# Minibinder mutants against a Bacteroidota glyoxalase-family protein

The target is a glyoxalase/bleomycin resistance protein/dioxygenase from Bacteroidota.

Target sequence: MKAIENIILPVSNQNISKEFYLKLGFQIVIEVDMGEGHQWIQLGLNDQYTTIALLKNWPYSKLVAGSFQGLILETDDIYREKEELERKGIYMSEIRETRSGKIAFIKDPDDNGLTIHQFIFRSQLNNLKK

The starting binder, a helical protein of 84 residues: SLERRLRALIKAALEAGDDMAALMINARFMQAVKDAYERYGPQNTGEAKLNERVIEAAKKFNRSVFDGKVDQQAKNDLLAVLSE

Structure prediction before any mutation:
Amino acid sequence: MKAIENIILPVSNQNISKEFYLKLGFQIVIEVDMGEGHQWIQLGLNDQYTTIALLKNWPYSKLVAGSFQGLILETDDIYREKEELERKGIYMSEIRETRSGKIAFIKDPDDNGLTIHQFIFRSQLNNLKK
Amino acid sequence: SLERRLRALIKAALEAGDDMAALMINARFMQAVKDAYERYGPQNTGEAKLNERVIEAAKKFNRSVFDGKVDQQAKNDLLAVLSE
Repeated sequence: MKAIENIILPVSNQNISKEFYLKLGFQIVIEVDMGEGHQWIQLGLNDQYTTIALLKNWPYSKLVAGSFQGLILETDDIYREKEELERKGIYMSEIRETRSGKIAFIKDPDDNGLTIHQFIFRSQLNNLKK
Repeated sequence: SLERRLRALIKAALEAGDDMAALMINARFMQAVKDAYERYGPQNTGEAKLNERVIEAAKKFNRSVFDGKVDQQAKNDLLAVLSE
């Protein structure tokens, strides 16, 4: 395999979900009317290659809104992130301390699950790659 | 142009029977047309008119791919526009 190109998140209302992910810091890569009431909404995060698509249906599998529970997003400061997201109306769970950092959980408008992770060794690991 | 290259890739995907690839390239094509409109405003060129016809012809095809039951008439209509 060459890369993770795109991850489909199952959603019921693409515009409501788009606004939620924009508040998390995603940016629009594709937002087009594909015809007959169907949109293609594809979002990127920073300069990363991998995108997410907010879709209601897909021909190879039935999409069930809220069924995706495996997205992990990294932050440099999870306490600051919690404050900023809650100001925007997004509830974040209690922050849990781990040996390697801090974690918390959020739900999107369809109850798709996201994990927010602050990894305390990220800077040290990046410096070793130099 | 980017739009011309994307139209050529849509046609190639349809001819290869890869309807999913055609759908995904169509999304990129429509975004490229939208970006050009936002950057340069409305254009009254032959290419701009062709792009609009491709977008319109693609709508039924695109929906039928999302539904998992490709509409062969819609596919043939889209191919005809792309083959002009």

The site on the target comprises strand residues Val29 to Gly35 and His38 to Trp40, plus loop residues Glu5, Glu36 and Asn57 to Tyr60. The binder faces it with helices 2 and 3. Every structure and outcome here is computed, and none is measured. Each mutant is made from and compared with the current lead, initially the starting binder.

## Met20 to Gln

This helix 2 mutation is predicted to be harmless, and the current lead stays. Met20 rests on target Trp58, Pro59 and Tyr60, and Gln still reaches both aromatic rings. A polar side chain of similar length appears sufficient here.

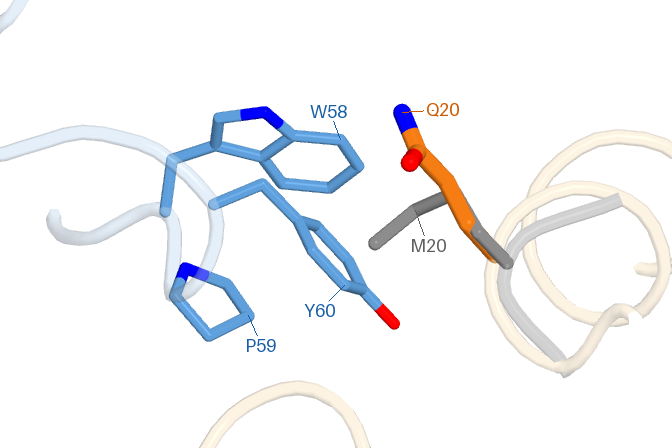
Met20 to Gln beside target Trp58, Pro59 and Tyr60, with the old side chain gray, the new one orange and the target residues blue. In every panel, a dashed line is a polar contact in that particular model; a bond that most other predictions lack is treated as absent in the text.

## Phe66 to Ser

The modelled interface deteriorates. From helix 3, Phe66 lies against target Met34, His38, Trp40 and Trp58, while its backbone hydrogen-bonds to target Asn57. Ser keeps only His38, and a new hydrogen bond there probably cannot replace so much nonpolar contact.

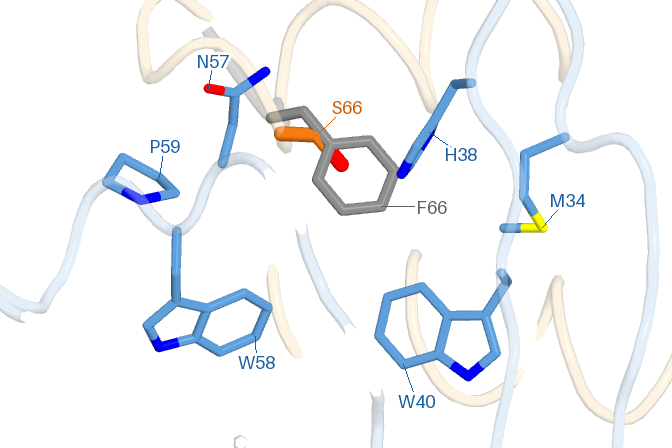
Phe66 to Ser, with target Met34, His38, Trp40 and Trp58.

## Ala27 to Thr

This mutant is inferior by the score. Either helix 2 side chain touches target Met34 and Trp40, but with Thr, binder Met30 loses its contact with Met34 and binder Asn62 its hydrogen bond to that residue's backbone. The branched side chain may crowd a close fit.

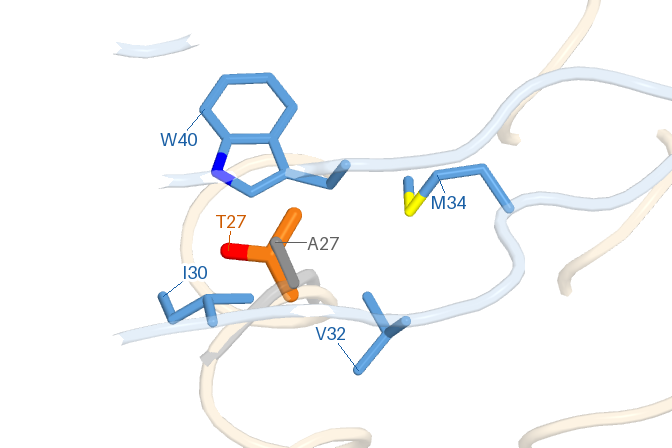
Ala27 to Thr, with target Ile30, Val32, Met34 and Trp40.

## Glu3 to Ile, Asp19 to Trp and Phe66 to Met

Together these are predicted to be neutral and are not kept. Binder positions 3 and 19 have no stable target contact before or after. Met66 retains target His38, Trp40 and Trp58 while losing Met34 and Asn57, suggesting that a flexible hydrophobic chain can largely replace the ring.

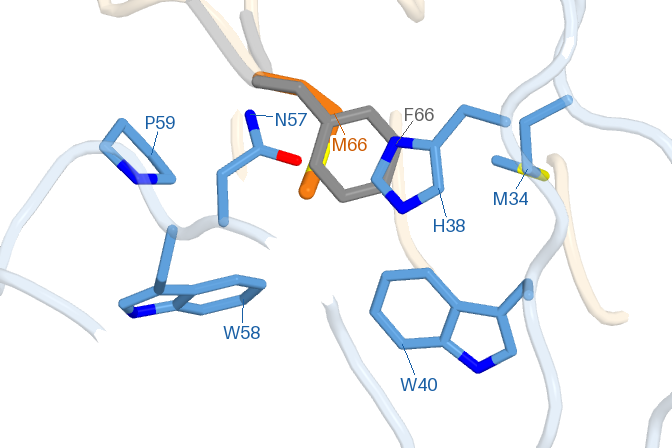
Phe66 to Met, with target Met34, His38, Trp40 and Trp58.

## Arg28 to Lys, Met30 to Val and Lys34 to Arg

The combination is predicted to be harmful. Lys28 lacks the arginine's salt bridge to target Glu5, Val30 reaches target Val32 but no longer Met34, and Arg34 drops the hydrogen bond to the target Glu31 backbone. Each conservative change on helix 2 removes a contact, so any could contribute.

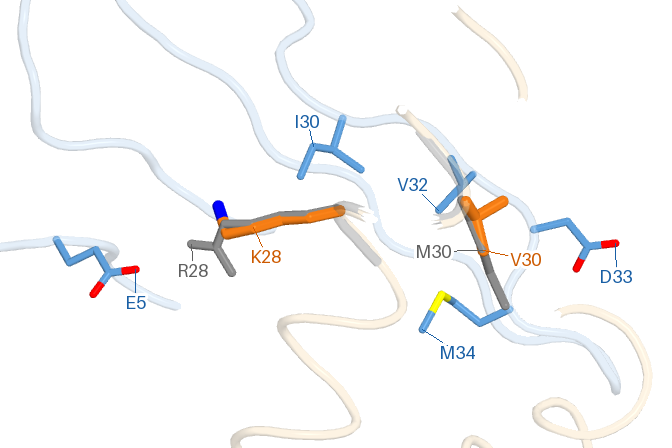
Met30 to Val and Arg28 to Lys, with target Glu5, Ile30, Val32 and Met34.

## Arg63 to Ala

The modelled interface improves, and this mutant becomes the current lead. Ala63, on helix 3, touches target Glu36 as Arg does. Binder Asp67 gains a hydrogen bond to target His38, and binder Leu23 replaces Met24 against target Trp58. Removing the long side chain may let its neighbours settle better.

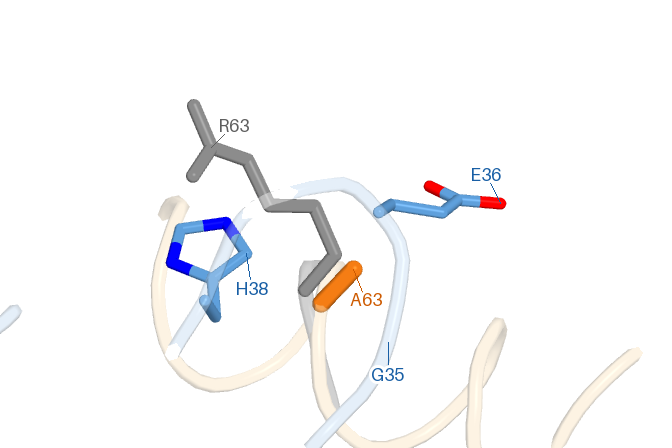
Arg63 to Ala, with target Gly35, Glu36 and His38.

## Met20 to Gln, Phe61 to Trp and Phe66 to Met

This mutant is superior by the score, and all three mutations carry forward. Gln20 hydrogen-bonds to the backbone of target Pro59, binder Leu23 meets that proline while leaving target Met34, and binder Asp19 hydrogen-bonds to target Tyr60. Met66 keeps only target Met34 and His38, and position 61 makes no lasting contact with either ring.

A closer fit to the target loop may explain the gain, but no single mutation can be credited. Gln20 and Met66 each appear in a neutral mutant above, so context may matter.

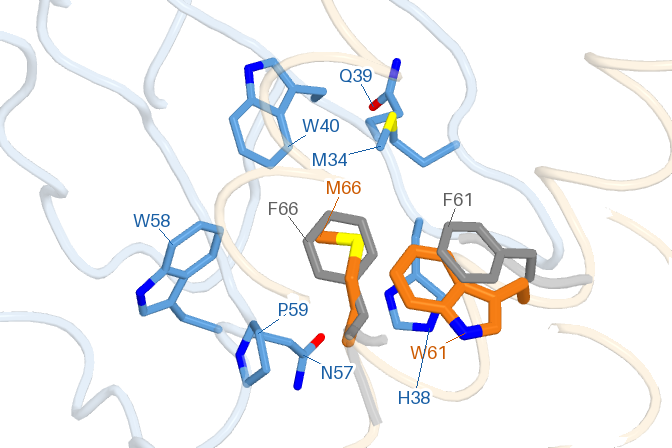
Phe66 to Met and Phe61 to Trp, with target Met34, His38, Trp40 and Trp58.

## Leu9 to Glu

Predicted to be helpful, this mutation joins the current lead. Position 9 lies on helix 1, where neither side chain engages the target, so the contacts do not explain the gain.

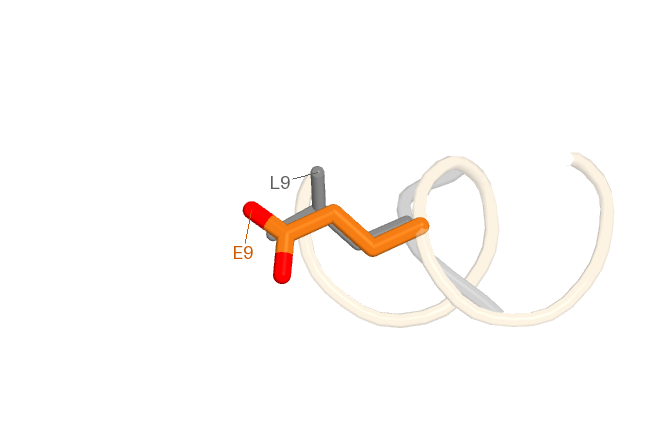
Leu9 to Glu, with no target residue near enough to draw.

## Leu23 to Ser, Met30 to Trp and Met66 to Ile

The modelled interface deteriorates sharply. In the current lead, Leu23 covers target Trp58 and Pro59, Met30 covers target Val32 and Met34, and Met66 covers target Met34 and His38. The mutant cannot be placed reliably on the target, so its contacts are unknown. Reshaping these hydrophobic positions all at once may be too disruptive.

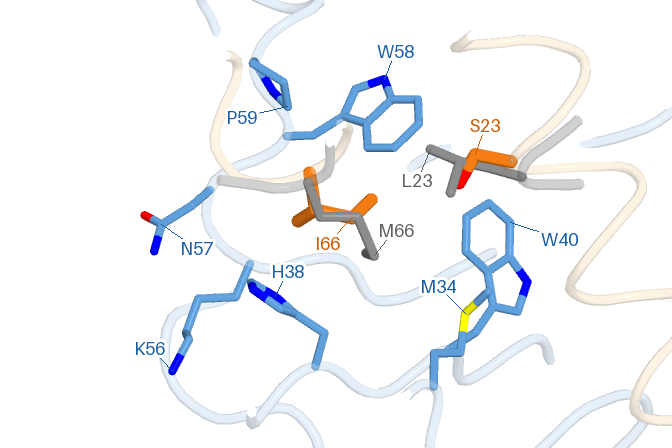
Met66 to Ile and Leu23 to Ser, with target Met34, His38, Trp58 and Pro59.

## Met30 to Tyr

By the score, Tyr is inferior. It preserves the contacts with target Val32 and Met34 and adds Asp33, against which binder Lys59 stops packing. The rigid ring may fit this strand less well than flexible Met, despite reaching further.

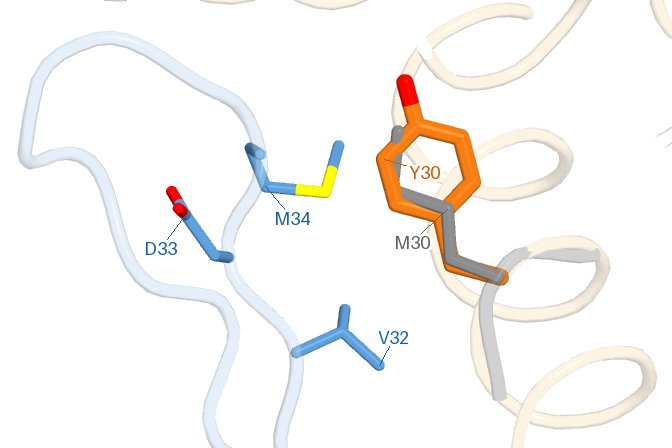
Met30 to Tyr, with target Val32, Asp33 and Met34.

## Ala27 to Val

This mutation is predicted to be harmful. Val touches target Ile30, Met34 and Trp40 just as Ala does, but binder Asp19 and Gln20 lose their hydrogen bonds to the target loop. As with Thr, extra bulk seems to shift the binder and disturb contacts elsewhere.

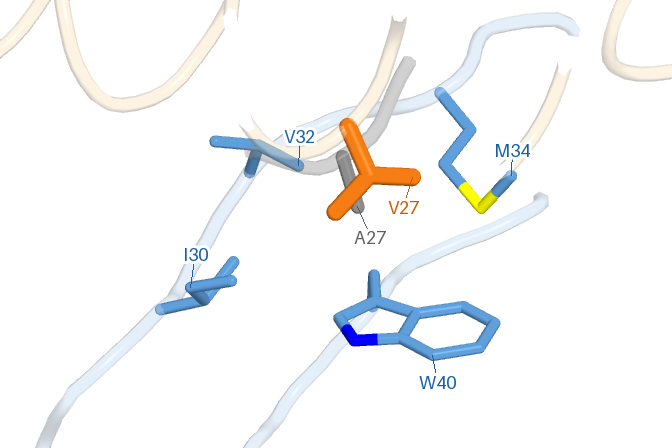
Ala27 to Val, with target Ile30, Val32, Met34 and Trp40.

## Asn26 to Leu

The score is essentially unchanged, so Asn stays. This helix 2 residue only grazes target Met34, and Leu makes no persistent contact, consistent with a peripheral position.

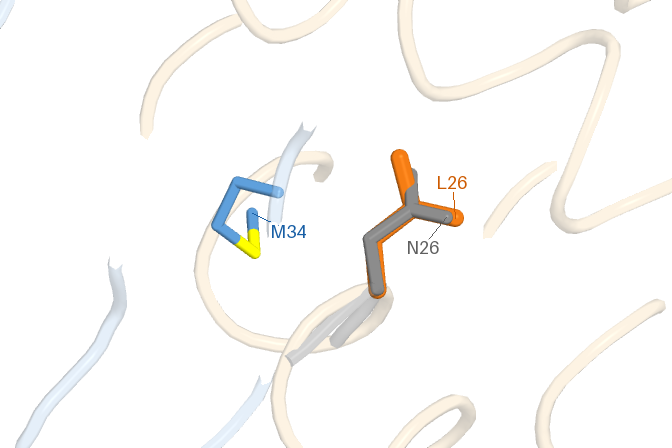
Asn26 to Leu, with target Met34.

## Ala27 to Thr, Arg28 to Leu and Lys59 to Glu

This mutant is far inferior by the score. Thr27 keeps the alanine's contacts, and position 28 merely brushes target Ile30 either way. Glu59 loses the lysine's salt bridge to target Asp33 and may repel that acid. The loop hydrogen bonds of binder Asp19 and Gln20 also disappear. Crowding and charge reversal plausibly add up, though their shares are unknown.

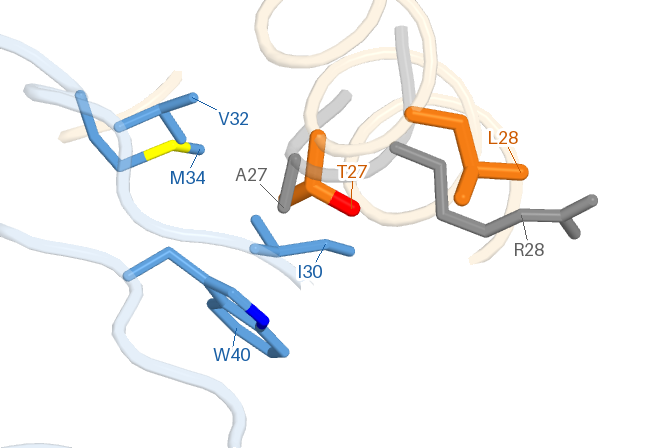
Ala27 to Thr and Arg28 to Leu, with target Ile30, Val32, Met34 and Trp40.

## Gln31 to Leu

With Leu at this helix 2 position, the modelled interface deteriorates. Both side chains lie against target Ile30 and Val32, but only Gln can hydrogen-bond to the target Glu31 backbone. Losing that bond is the likely cost.

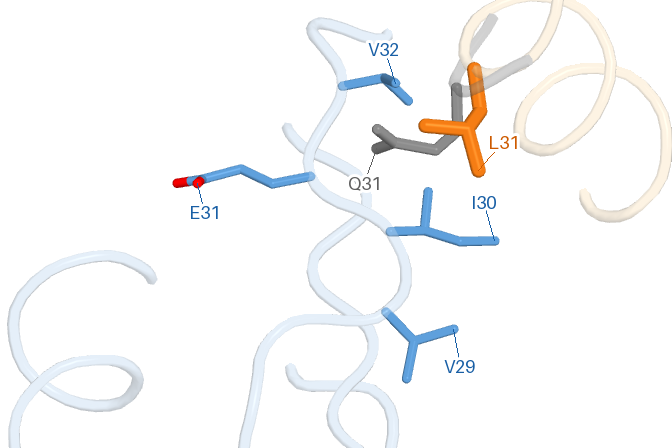
Gln31 to Leu, with target Ile30, Glu31 and Val32.

## Lys59 to Ser

This helix 3 mutation is predicted to be harmless but is not adopted. Lys runs along target Asp33, Met34 and Gly35 and forms a salt bridge with Asp33, whereas Ser only skims the latter two. The salt bridge therefore looks dispensable.

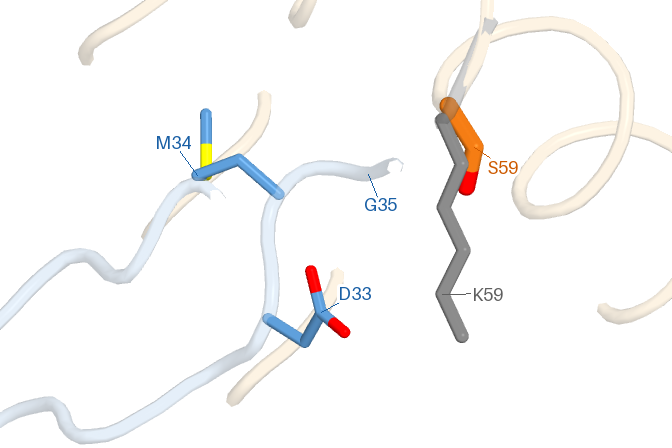
Lys59 to Ser, with target Asp33, Met34 and Gly35.

## Ala27 to Thr, Met30 to Glu and Asn62 to Ile

These mutations are predicted to be very harmful together. Thr27 and Glu30 both lose contact with target Met34, and Ile62 touches it without the asparagine's hydrogen bond to its backbone. A poorer fit around that methionine, with a charge introduced beside nonpolar target Val32, is a reasonable explanation.

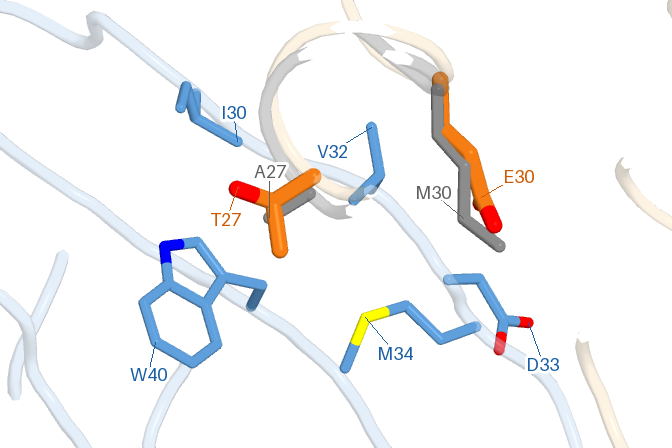
Ala27 to Thr and Met30 to Glu, with target Ile30, Val32, Met34 and Trp40.

## Ala27 to Leu, Ala63 to Arg and Asp67 to Lys

The result is inferior by the score. Arg63 and Lys67 both form salt bridges with target Glu36, and Leu27 retains the alanine's partners. However, the hydrogen bond from position 67 to target His38 goes, as do those from binder Asp19 and Gln20 to the loop. Bulk at 27 and the return of Arg63 may outweigh the new charge pairs.

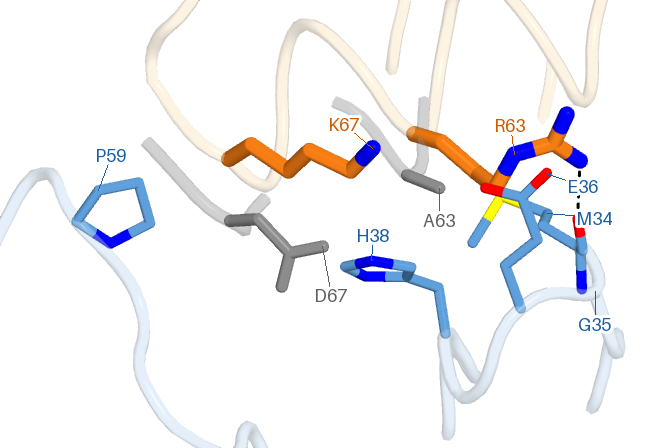
Ala63 to Arg and Asp67 to Lys, with target Met34, Glu36 and His38.

## Met24 to Lys

The modelled interface is about as good as before, and the current lead stands. Met24, on helix 2, touches target Trp40 and Trp58. Lys keeps Trp40 and trades Trp58 for a salt bridge with target Glu5, apparently an even exchange.

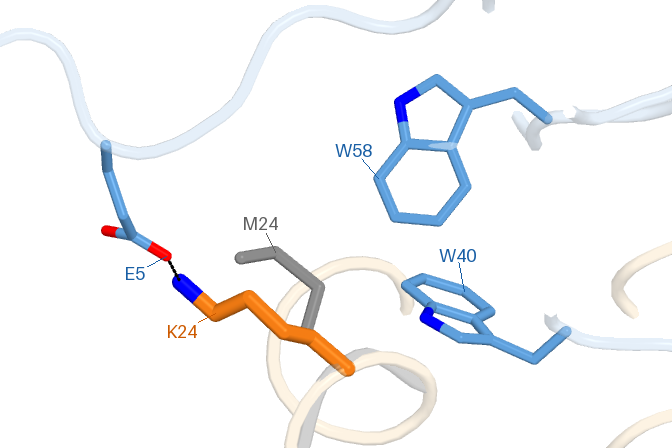
Met24 to Lys, with target Glu5, Trp40 and Trp58.

## The final design and what the target favors

The best design carries Leu9 to Glu, Met20 to Gln, Phe61 to Trp, Arg63 to Ala and Phe66 to Met. It is far superior to the start by the score, and its interface is predicted with confidence.

Final sequence: SLERRLRAEIKAALEAGDDQAALMINARFMQAVKDAYERYGPQNTGEAKLNERVIEAAKKWNASVMDGKVDQQAKNDLLAVLSE

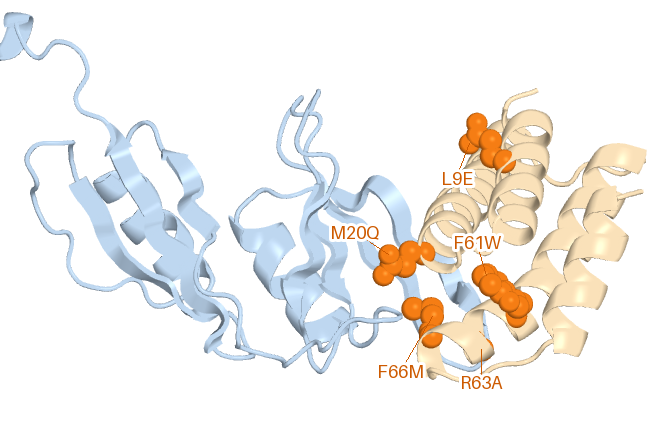
The whole final complex, with the target pale blue, the binder pale orange and side chains that differ from the start as orange spheres.

The predictions favor a binder that covers target Val32, Met34, Trp40 and Trp58 with well-fitted nonpolar side chains: Leu23, Met24 (or Lys), a small Ala27, a flexible Met30, and Met or Phe at 66. Around this patch they favor hydrogen bonds to the target backbone, most clearly from binder Gln31 and, with less direct evidence, from Gln20, Lys34 and Asn62. Bonds from binder Asp19 to target Tyr60 and from binder Asp67 to target His38 accompany the gains. Ala is preferred to Arg at binder position 63, and Glu to Leu at 9, away from the interface.

They disfavor enlarging binder Ala27, placing Tyr at 30, removing the amide at 31 or shrinking 66 to Ser. Salt bridges appear to matter less to predicted binding than close fit and backbone hydrogen bonds.